# Side-chain replacements in an antibody Fv against ribosomal protein uL24

An aspartate that directly follows a lysine and an arginine stands out on the largely basic site considered here, which also presents leucine, valine and methionine side chains. The target is uL24, a protein of the bacterial large ribosomal subunit, and the binder is an antibody Fv. All structures and outcomes below are computed predictions, not measurements.

Target sequence: MAARVKRDDTVEINTGKDRGKRGQVRLVNPKAERVVVTGLNMVKRHRRQRSANEVSAIVEMEAPLHLSNVALVCPSCSKAVRVGFKLLEDGKKVRVCKACGEAIG

Starting design: VH: EVQLVQSGAEVKKPGESLKISCKGSGYIFAYDDIGWVRQMPGKGLEWMGIINPKKSITRYSPSFQGQVTISADKSITTAYLQWSSLKASDTAMYYCARAFGHLERILADLWGQGTLVTVSS VL: DIVMTQTPLSSPVTLGQPASISCRSSQSLVNSDGITILSWLQQRPGQPPRLLIYEADVLDSGVPDRFSGSGAGTDFTLKISRVEAEDVGVYYCMQSLNLKPTFGGGTKVEIK

Predicted starting complex, target first:
């Protein structure tokens, strides 16, 4: 299945405390259907102590979100959109915005 | 487009200083670490160090600690690698890479084109 | 430092045939979240490295599906199901556990 959400995309969150907020995708795990979005879905974790130059600390970090809870923001029209796919002559698939029709990549 | 663009090739003599650059564009520069990688002629890849531009925190690999300075200027989305006194053994290709990290998952998913540094008498 | 050992050093392959590259780490690459922190990079002649696979078996976007990764713990494999001319180059495994990345020594894939 061609990926509808990729690293560096801007997405809008559809549910929860961050609903309506936007951020950039950092990681996509297609098998787990999870995505990590910068600055969103923040949780606190104890970072484990290491023997080197680090100490134990409480850090904030992005927890994974289910892919169904995000929508791609089209870079051309700036709307949260559904994604279509187009097959190029060289056999590569590119994403297209179903709202404005522009290629996303 | 998302890219890293490095400064041009350099020809230097031993003892000279040098500062090469890596400019990021198309993404939020301050959110991702930038790493520098050396490739000596005909050899493999070596991590030199990684900088977090937001916090201005640099981690050096042990072989490069004290040998180079890694820095960043997030206002112009640029990372730097510099030597105070070049040696002939510094002759190599130098790459910058986006060392995107989340929970120790450094991907090195975006690479600059490389800067060839030649140091000879 | 975690030592990454690649074999073979060179892998001449007939066009259209499979290639298999091994990488062994000196310690487990599984982090506290159970994620294997192992990537594969490709460096074509005269080009910068390119990410192929991360988390041992996740194909990066835009990478052809003839590439696959497998393995867990300390032993990892990159496979190319049918080698094409554009696959010539040097392949590196990379680990980044504890934010201290190291590379394997590289494996050269070439057409014989």
């Amino acid at each position: 299945m061609a990926a509808r959400v990729k690293r560096d995309d801007t997405v809008e969150i559809n549910t929860g405390k961050d609903r309506g907020k936007r951020g950039q995708v950092r990681l996509v795990n297609p098998k787990a259907e999870r995505v990590v979005v910068t600055g969103l879905n923040m949780v606190k974790r104890h970072r484990r102590q290491r023997s080197a130059n680090e100490v134990s600390a409480i850090v904030e970090m992005e927890a994974p979100l289910h892919l169904s809870n995000v929508a791609l923001v089209c870079p051309s029209c700036s709307k949260a959109v559904r994604v279509g796919f187009k097959l190029l002559e060289d056999g590569k698939k590119v994403r297209v915005c179903k709202a404005c029709g522009e290629a996303i990549g | 487009e998302v890219q890293l663009v490095q400064s041009g090739a350099e020809v230097k003599k031993p003892g000279e200083s040098l500062k090469i650059s890596c400019k990021g564009s198309g993404y939020i520069f301050a959110y991702d670490d930038i790493g520098w990688v050396r490739q000596m002629p005909g050899k493999g890849l070596e991590w030199m160090g990684i900088i977090n531009p937001k916090k201005s925190i640099t981690r050096y690999s042990p072989s490069f600690q004290g040998q180079v300075t890694i820095s960043a200027d997030k206002s112009i989305t640029t990372a730097y690698l510099q030597w105070s006194s070049l040696k002939a053994s510094d002759t190599a290709m130098y790459y910058c890479a986006r060392a995107f990290g989340h929970l120790e998952r450094i991907l090195a998913d975006l690479w600059g084109q490389g800067t060839l540094v030649t140091v000879s008498s | 430092d975690i030592v990454m050992t690649q074999t073979p050093l060179s892998s001449p392959v007939t066009l259209g045939q499979p290639a298999s590259i091994s990488c062994r780490s000196s310690q487990s690459l599984v982090n506290s979240d159970g994620i294997t922190i192992l990537s594969w990079l490709q460096q074509r002649p005269g080009q910068p490295p390119r990410l192929l696979i991360y988390e041992a078996d996740v194909l990066d976007s835009g990478v052809p599906d003839r590439f696959s990764g497998s393995g867990a713990g300390t032993d990892f494999t990159l496979k190319i199901s049918r080698v094409e001319a554009e696959d010539v180059g040097v392949y590196y495994c990379m680990q980044s556990l504890n934010l201290k990345p190291t590379f394997g020594g590289g494996t050269k894939v070439e057409i014989k």

Binder residues carry the prefix H: (heavy chain) or L: (light chain), and target residues carry none. Numbering is sequential along each chain and follows no antibody scheme. Each candidate is built on, and compared with, the best design so far.

(1) For H:Y31M, predicted affinity is flat. In CDR-H1, methionine rests against Thr38 as the tyrosine does, and its backbone adds a hydrogen bond to Arg26. The contact apparently needs no aromatic ring. The starting design remains the best so far.

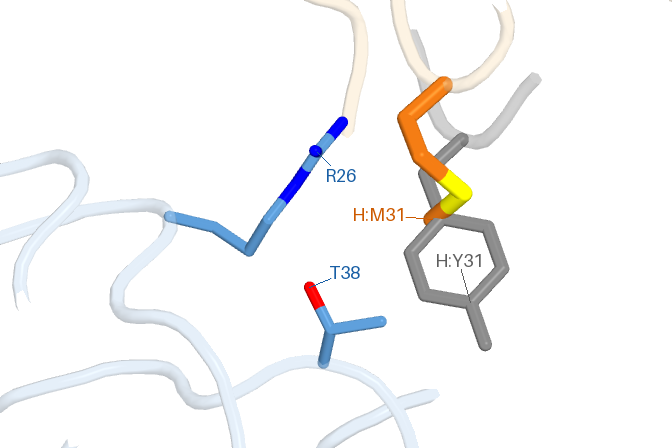
H:Y31M beside Arg26 and Thr38, with the old side chain gray, the new one orange and target residues blue. Each close-up shows one of several predicted models, with close polar atoms joined by dashes; the text counts only contacts that most of the models share.

(2) H:R98N is predicted to reduce affinity sharply. At the base of CDR-H3, H:Arg98 forms a salt bridge with Asp8, despite lying near the like charge of Arg7. With asparagine, the binder cannot be placed reliably. A short, neutral amide presumably cannot stand in for that ion pair, and the arginine stays.

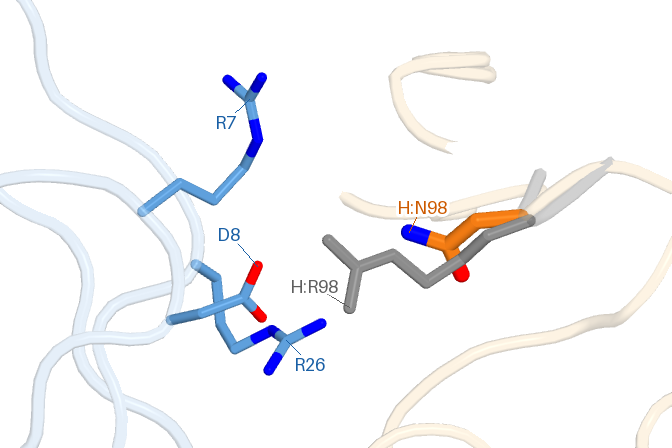
H:R98N, superposed on the earlier pose, with Arg7, Asp8 and Arg26.

(3) Introducing H:R98Q + H:F100I + L:D57T greatly decreases predicted affinity. The candidate removes the charge paired with Asp8, the ring lying against Arg26 and Leu27, and the CDR-L2 carboxylate paired with Lys31. No dependable complex emerges. Losing H:Arg98 may be explanation enough, given candidate 2, but the effects are not separated.

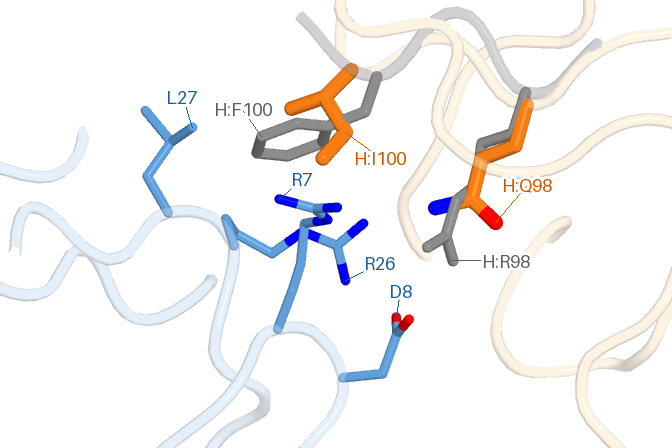
H:F100I and H:R98Q, overlaid on the earlier pose, with Arg7, Asp8, Arg26 and Leu27.

(4) With H:D109T, predicted affinity goes up. The CDR-H3 aspartate forms a salt bridge with Arg7 but also sits close to Asp8. Threonine keeps the packing against Arg7 without the charge, and H:His102 gains contact with Met61. Relief of repulsion from Asp8 plausibly outweighs the lost bridge. This replacement is carried forward.

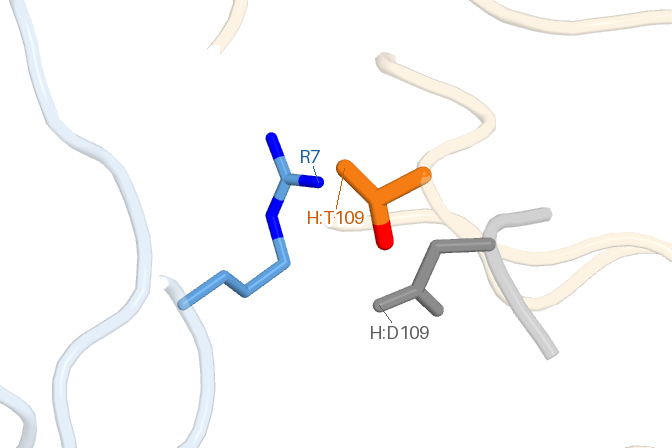
H:D109T next to Arg7.

(5) H:G101D + H:H102Y + H:E104D is predicted to preserve affinity. Within CDR-H3, H:Asp101 gains a salt bridge to Arg50, while shortening H:Glu104 gives up bridges to Arg45 and Arg50. H:Tyr102 retains the histidine's packing on Val36 and Met61 and its hydrogen bond to the Glu62 backbone, and also reaches Leu27. Gains and losses may cancel, and the set is not retained.

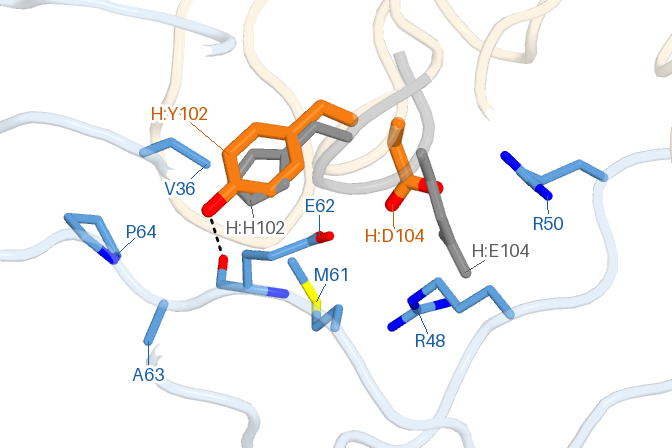
H:H102Y and H:E104D among Val36, Arg50, Met61 and Glu62.

(6) Introducing H:Y31M + H:D32Y + H:L107I increases predicted affinity. H:Tyr32 trades a salt bridge with Arg26 for packing against it, an arrangement that suits an aromatic ring and a flat guanidinium group. H:Met31 again bonds to Arg26 through its backbone, and H:Ile107 keeps the contact with Leu27. Elsewhere, hydrogen bonds appear from the H:Gly26 backbone to Gln24 and from L:Ser61 to the Arg7 backbone, while H:His102 leaves Val36. Since H:Y31M alone is neutral, the gain probably involves the other replacements or the combination. All three are carried forward.

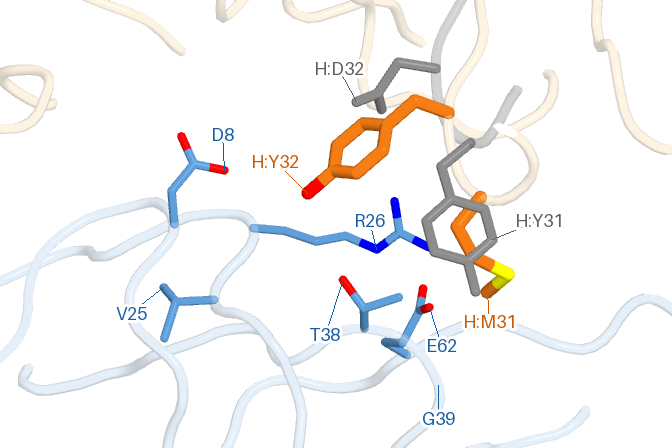
H:Y31M and H:D32Y with Val25, Arg26, Thr38 and Gly39.

(7) For L:V58Q, predicted affinity is down. The CDR-L2 valine packs against Asn29, which glutamine only grazes. A compact side chain seems to fit here better than a long, flexible, polar one, and the valine is kept.

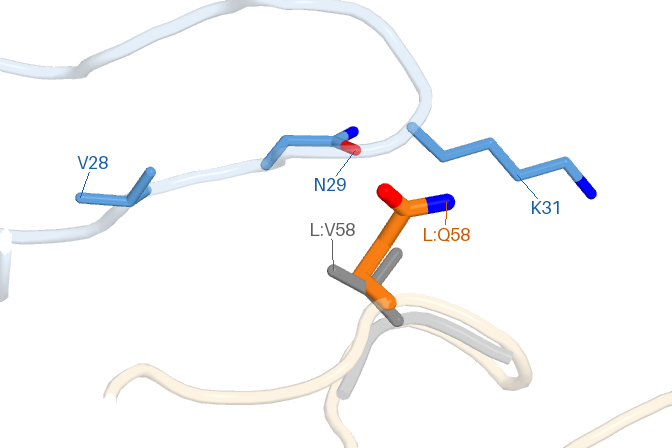
L:V58Q near Val28, Asn29 and Lys31.

(8) L:N98Q is expected to leave affinity about where it is. Either amide in CDR-L3 merely brushes Arg50. The salt bridge from H:Glu104 to Arg50 disappears without evident cost, suggesting that it contributes little. The replacement is not adopted.

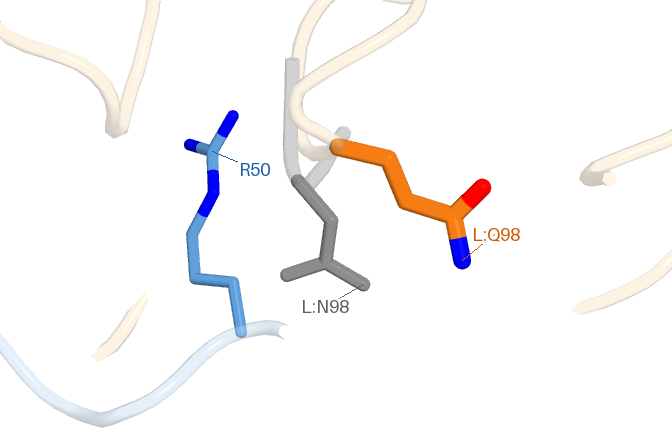
L:N98Q beside Arg50.

(9) Introducing H:G26Y + L:Y54I + L:V58E decreases predicted affinity. H:Tyr26 loses the glycine's backbone hydrogen bond to Gln24. In the light framework, L:Ile54 still touches Leu27 but lacks the tyrosine's bond to the Val28 backbone, while L:Glu58 maintains packing with Asn29. The contacts of H:His102 with Met61 and L:Ser61 with Arg7 also lapse. Lost hydrogen bonds are a plausible cause, though no single replacement can be blamed, and none is kept.

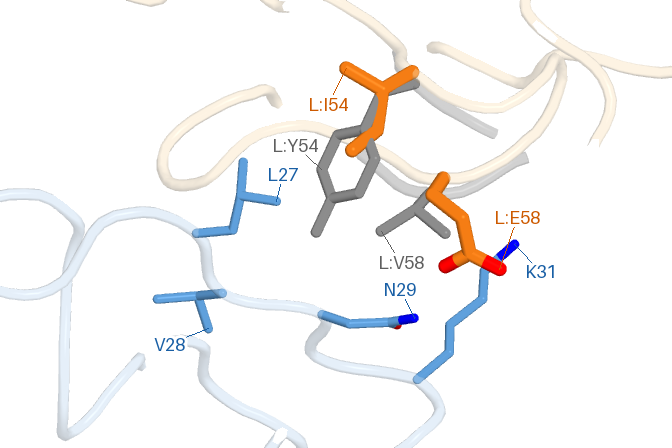
L:Y54I and L:V58E facing Leu27, Val28, Asn29 and Lys31.

(10) With H:L103W, predicted affinity stays level. The CDR-H3 leucine has no persistent contact at this stage, whereas tryptophan spreads over Arg45, Arg47, Val59 and Met61. The contacts do not explain why this broader packing brings no benefit. Leucine remains.

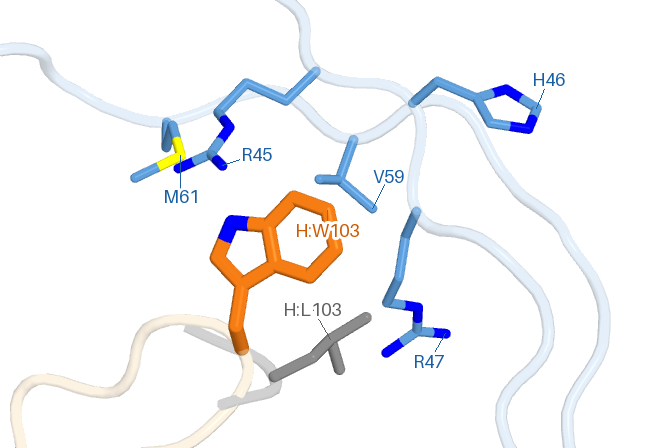
H:L103W with Arg45, Arg47, Val59 and Met61.

(11) H:D33Q is predicted to preserve affinity. Neither side chain at this CDR-H1 position engages the target steadily, which may explain the tolerance, although H:Leu103 picks up a contact with Val59. The best design so far is unchanged.

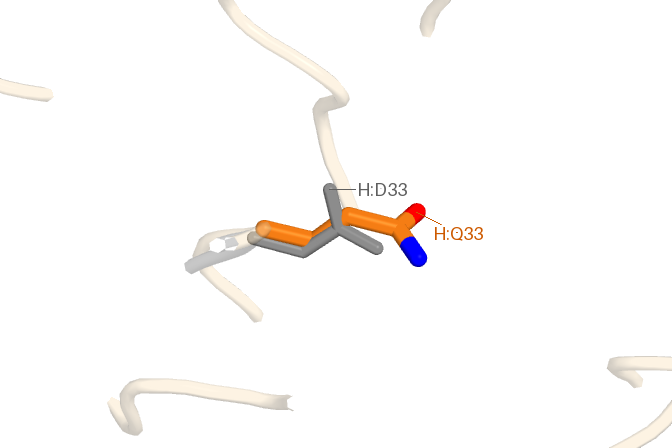
H:D33Q, with no target residue near enough to be drawn.

(12) Introducing H:Y32D + H:H102W + L:I37A lowers predicted affinity. H:Asp32 restores the salt bridge to Arg26 in place of aromatic packing. H:Trp102 loses Met61 and only skims Glu62, perhaps because the indole is too large for a space that accepts histidine or tyrosine. Neither L:Ile37 nor its alanine replacement holds a target contact, and the L:Ser61 bond to Arg7 is lost. The heavy-chain changes are the likelier causes, and the set is dropped.

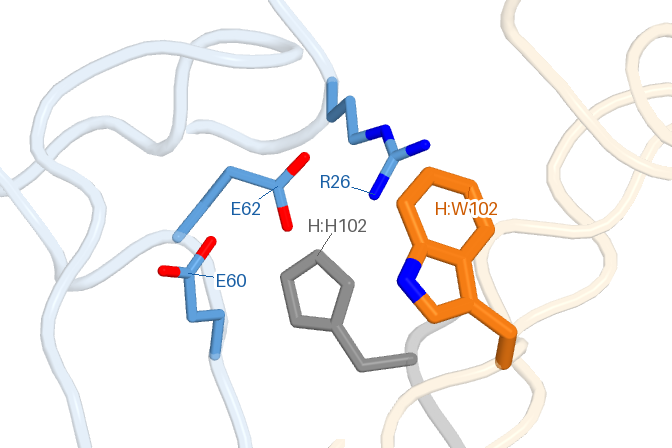
H:H102W near Arg26, Glu60 and Glu62, with the old binder superposed on the new pose.

(13) For H:Y32F + H:R98S + L:Y54I, predicted affinity falls steeply. The original residues engage Arg26, Asp8, and Leu27 and Val28, respectively, but the new complex is too uncertain for its contacts to be read. Serine, like asparagine and glutamine, cannot form the salt bridge to Asp8. That is the simplest interpretation, although the accompanying replacements may contribute.

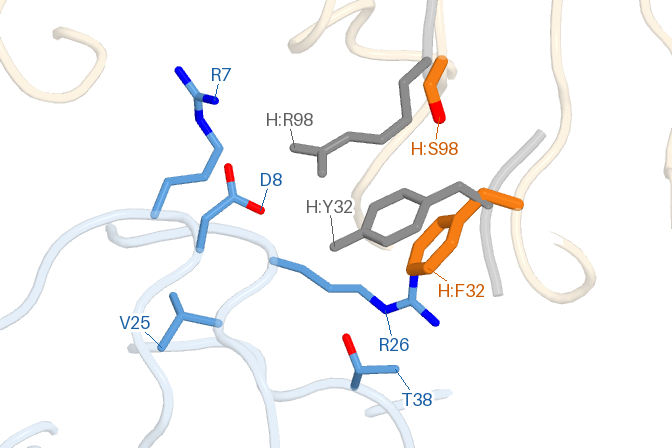
H:Y32F and H:R98S, placed on the earlier pose, with Arg7, Asp8, Arg26 and Thr38.

(14) H:H102E + L:S32Y + L:D60Y is predicted to reduce affinity greatly, and no reliable binding orientation is found. Beforehand, H:His102 lies against Met61, L:Asp60 pairs with Arg7, and L:Ser32 has no steady partner. A carboxylate may be unwelcome between Glu60 and Glu62, and tyrosine cannot supply the charge that pairs with Arg7. Either could matter. Candidate 6 remains the best design so far.

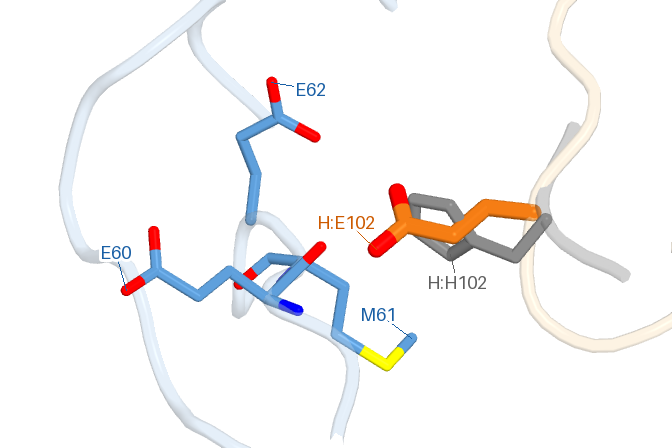
H:H102E, overlaid on the earlier pose, beside Glu60, Met61 and Glu62.

(15) Introducing H:G101E + H:H102Y + H:R105Q increases predicted affinity. Where histidine touches only Met61, H:Tyr102 covers Leu27, Val36 and Met61 and bonds to the Glu62 backbone. H:Glu101 scarcely reaches Arg47, and neither H:Arg105 nor the glutamine makes a lasting contact. H:Leu103 gains packing with Arg45, while H:Glu104 loses its bridge to Arg50. The same tyrosine appears in the neutral candidate 5, so it cannot take sole credit; a more negative loop may also suit this basic surface. The set is carried forward.

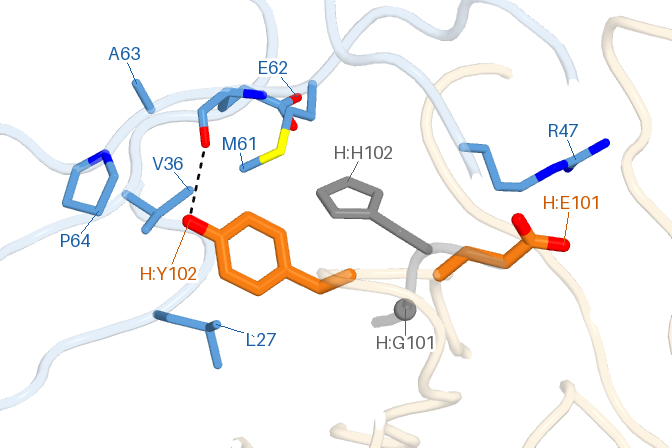
H:H102Y and H:G101E with Leu27, Val36, Arg47, Met61 and Glu62.

Candidate 15 is the best design overall, with a confidently modelled interface and a predicted affinity far above that of the start. It carries H:Y31M + H:D32Y + H:G101E + H:H102Y + H:R105Q + H:L107I + H:D109T and an unaltered light chain.

Final design: VH: EVQLVQSGAEVKKPGESLKISCKGSGYIFAMYDIGWVRQMPGKGLEWMGIINPKKSITRYSPSFQGQVTISADKSITTAYLQWSSLKASDTAMYYCARAFEYLEQIIATLWGQGTLVTVSS VL: DIVMTQTPLSSPVTLGQPASISCRSSQSLVNSDGITILSWLQQRPGQPPRLLIYEADVLDSGVPDRFSGSGAGTDFTLKISRVEAEDVGVYYCMQSLNLKPTFGGGTKVEIK

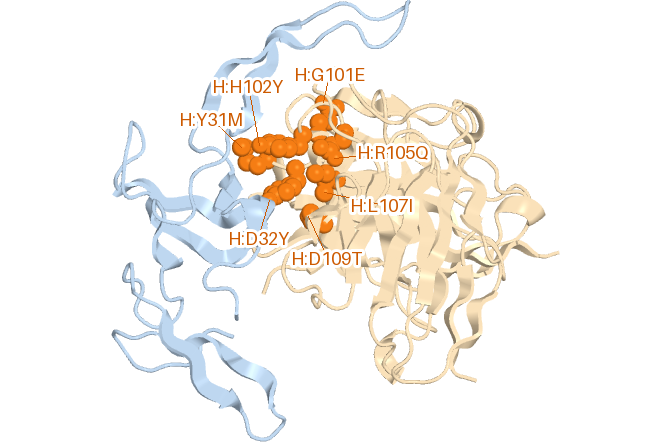
The whole final complex, with the target pale blue, the binder pale orange and side chains that differ from the start as orange spheres.

The predictions favor a binder that accommodates both of the adjacent charges on Arg7 and Asp8: H:Arg98 pairs with the aspartate, L:Asp60 pairs with the arginine, and neutral H:Thr109 packs alongside. Around Arg26, Leu27, Val36 and Met61, they favor aromatic and aliphatic packing from H:Tyr32, H:Phe100, H:Tyr102, H:Ile107 and L:Tyr54, although this evidence comes from combined replacements. Compact L:Val58 suits Asn29, and the carboxylates of H:Glu104 and L:Asp33 meet Arg45.

Above all, the predictions argue against removing H:Arg98, since every candidate without it fares far worse. They also disfavor glutamine in place of L:Val58 and, less certainly, tryptophan or glutamate at H:102. Extra contact is not sufficient by itself, as tryptophan at H:103 shows, and a salt bridge can be worth giving up when its carboxylate sits beside a like charge.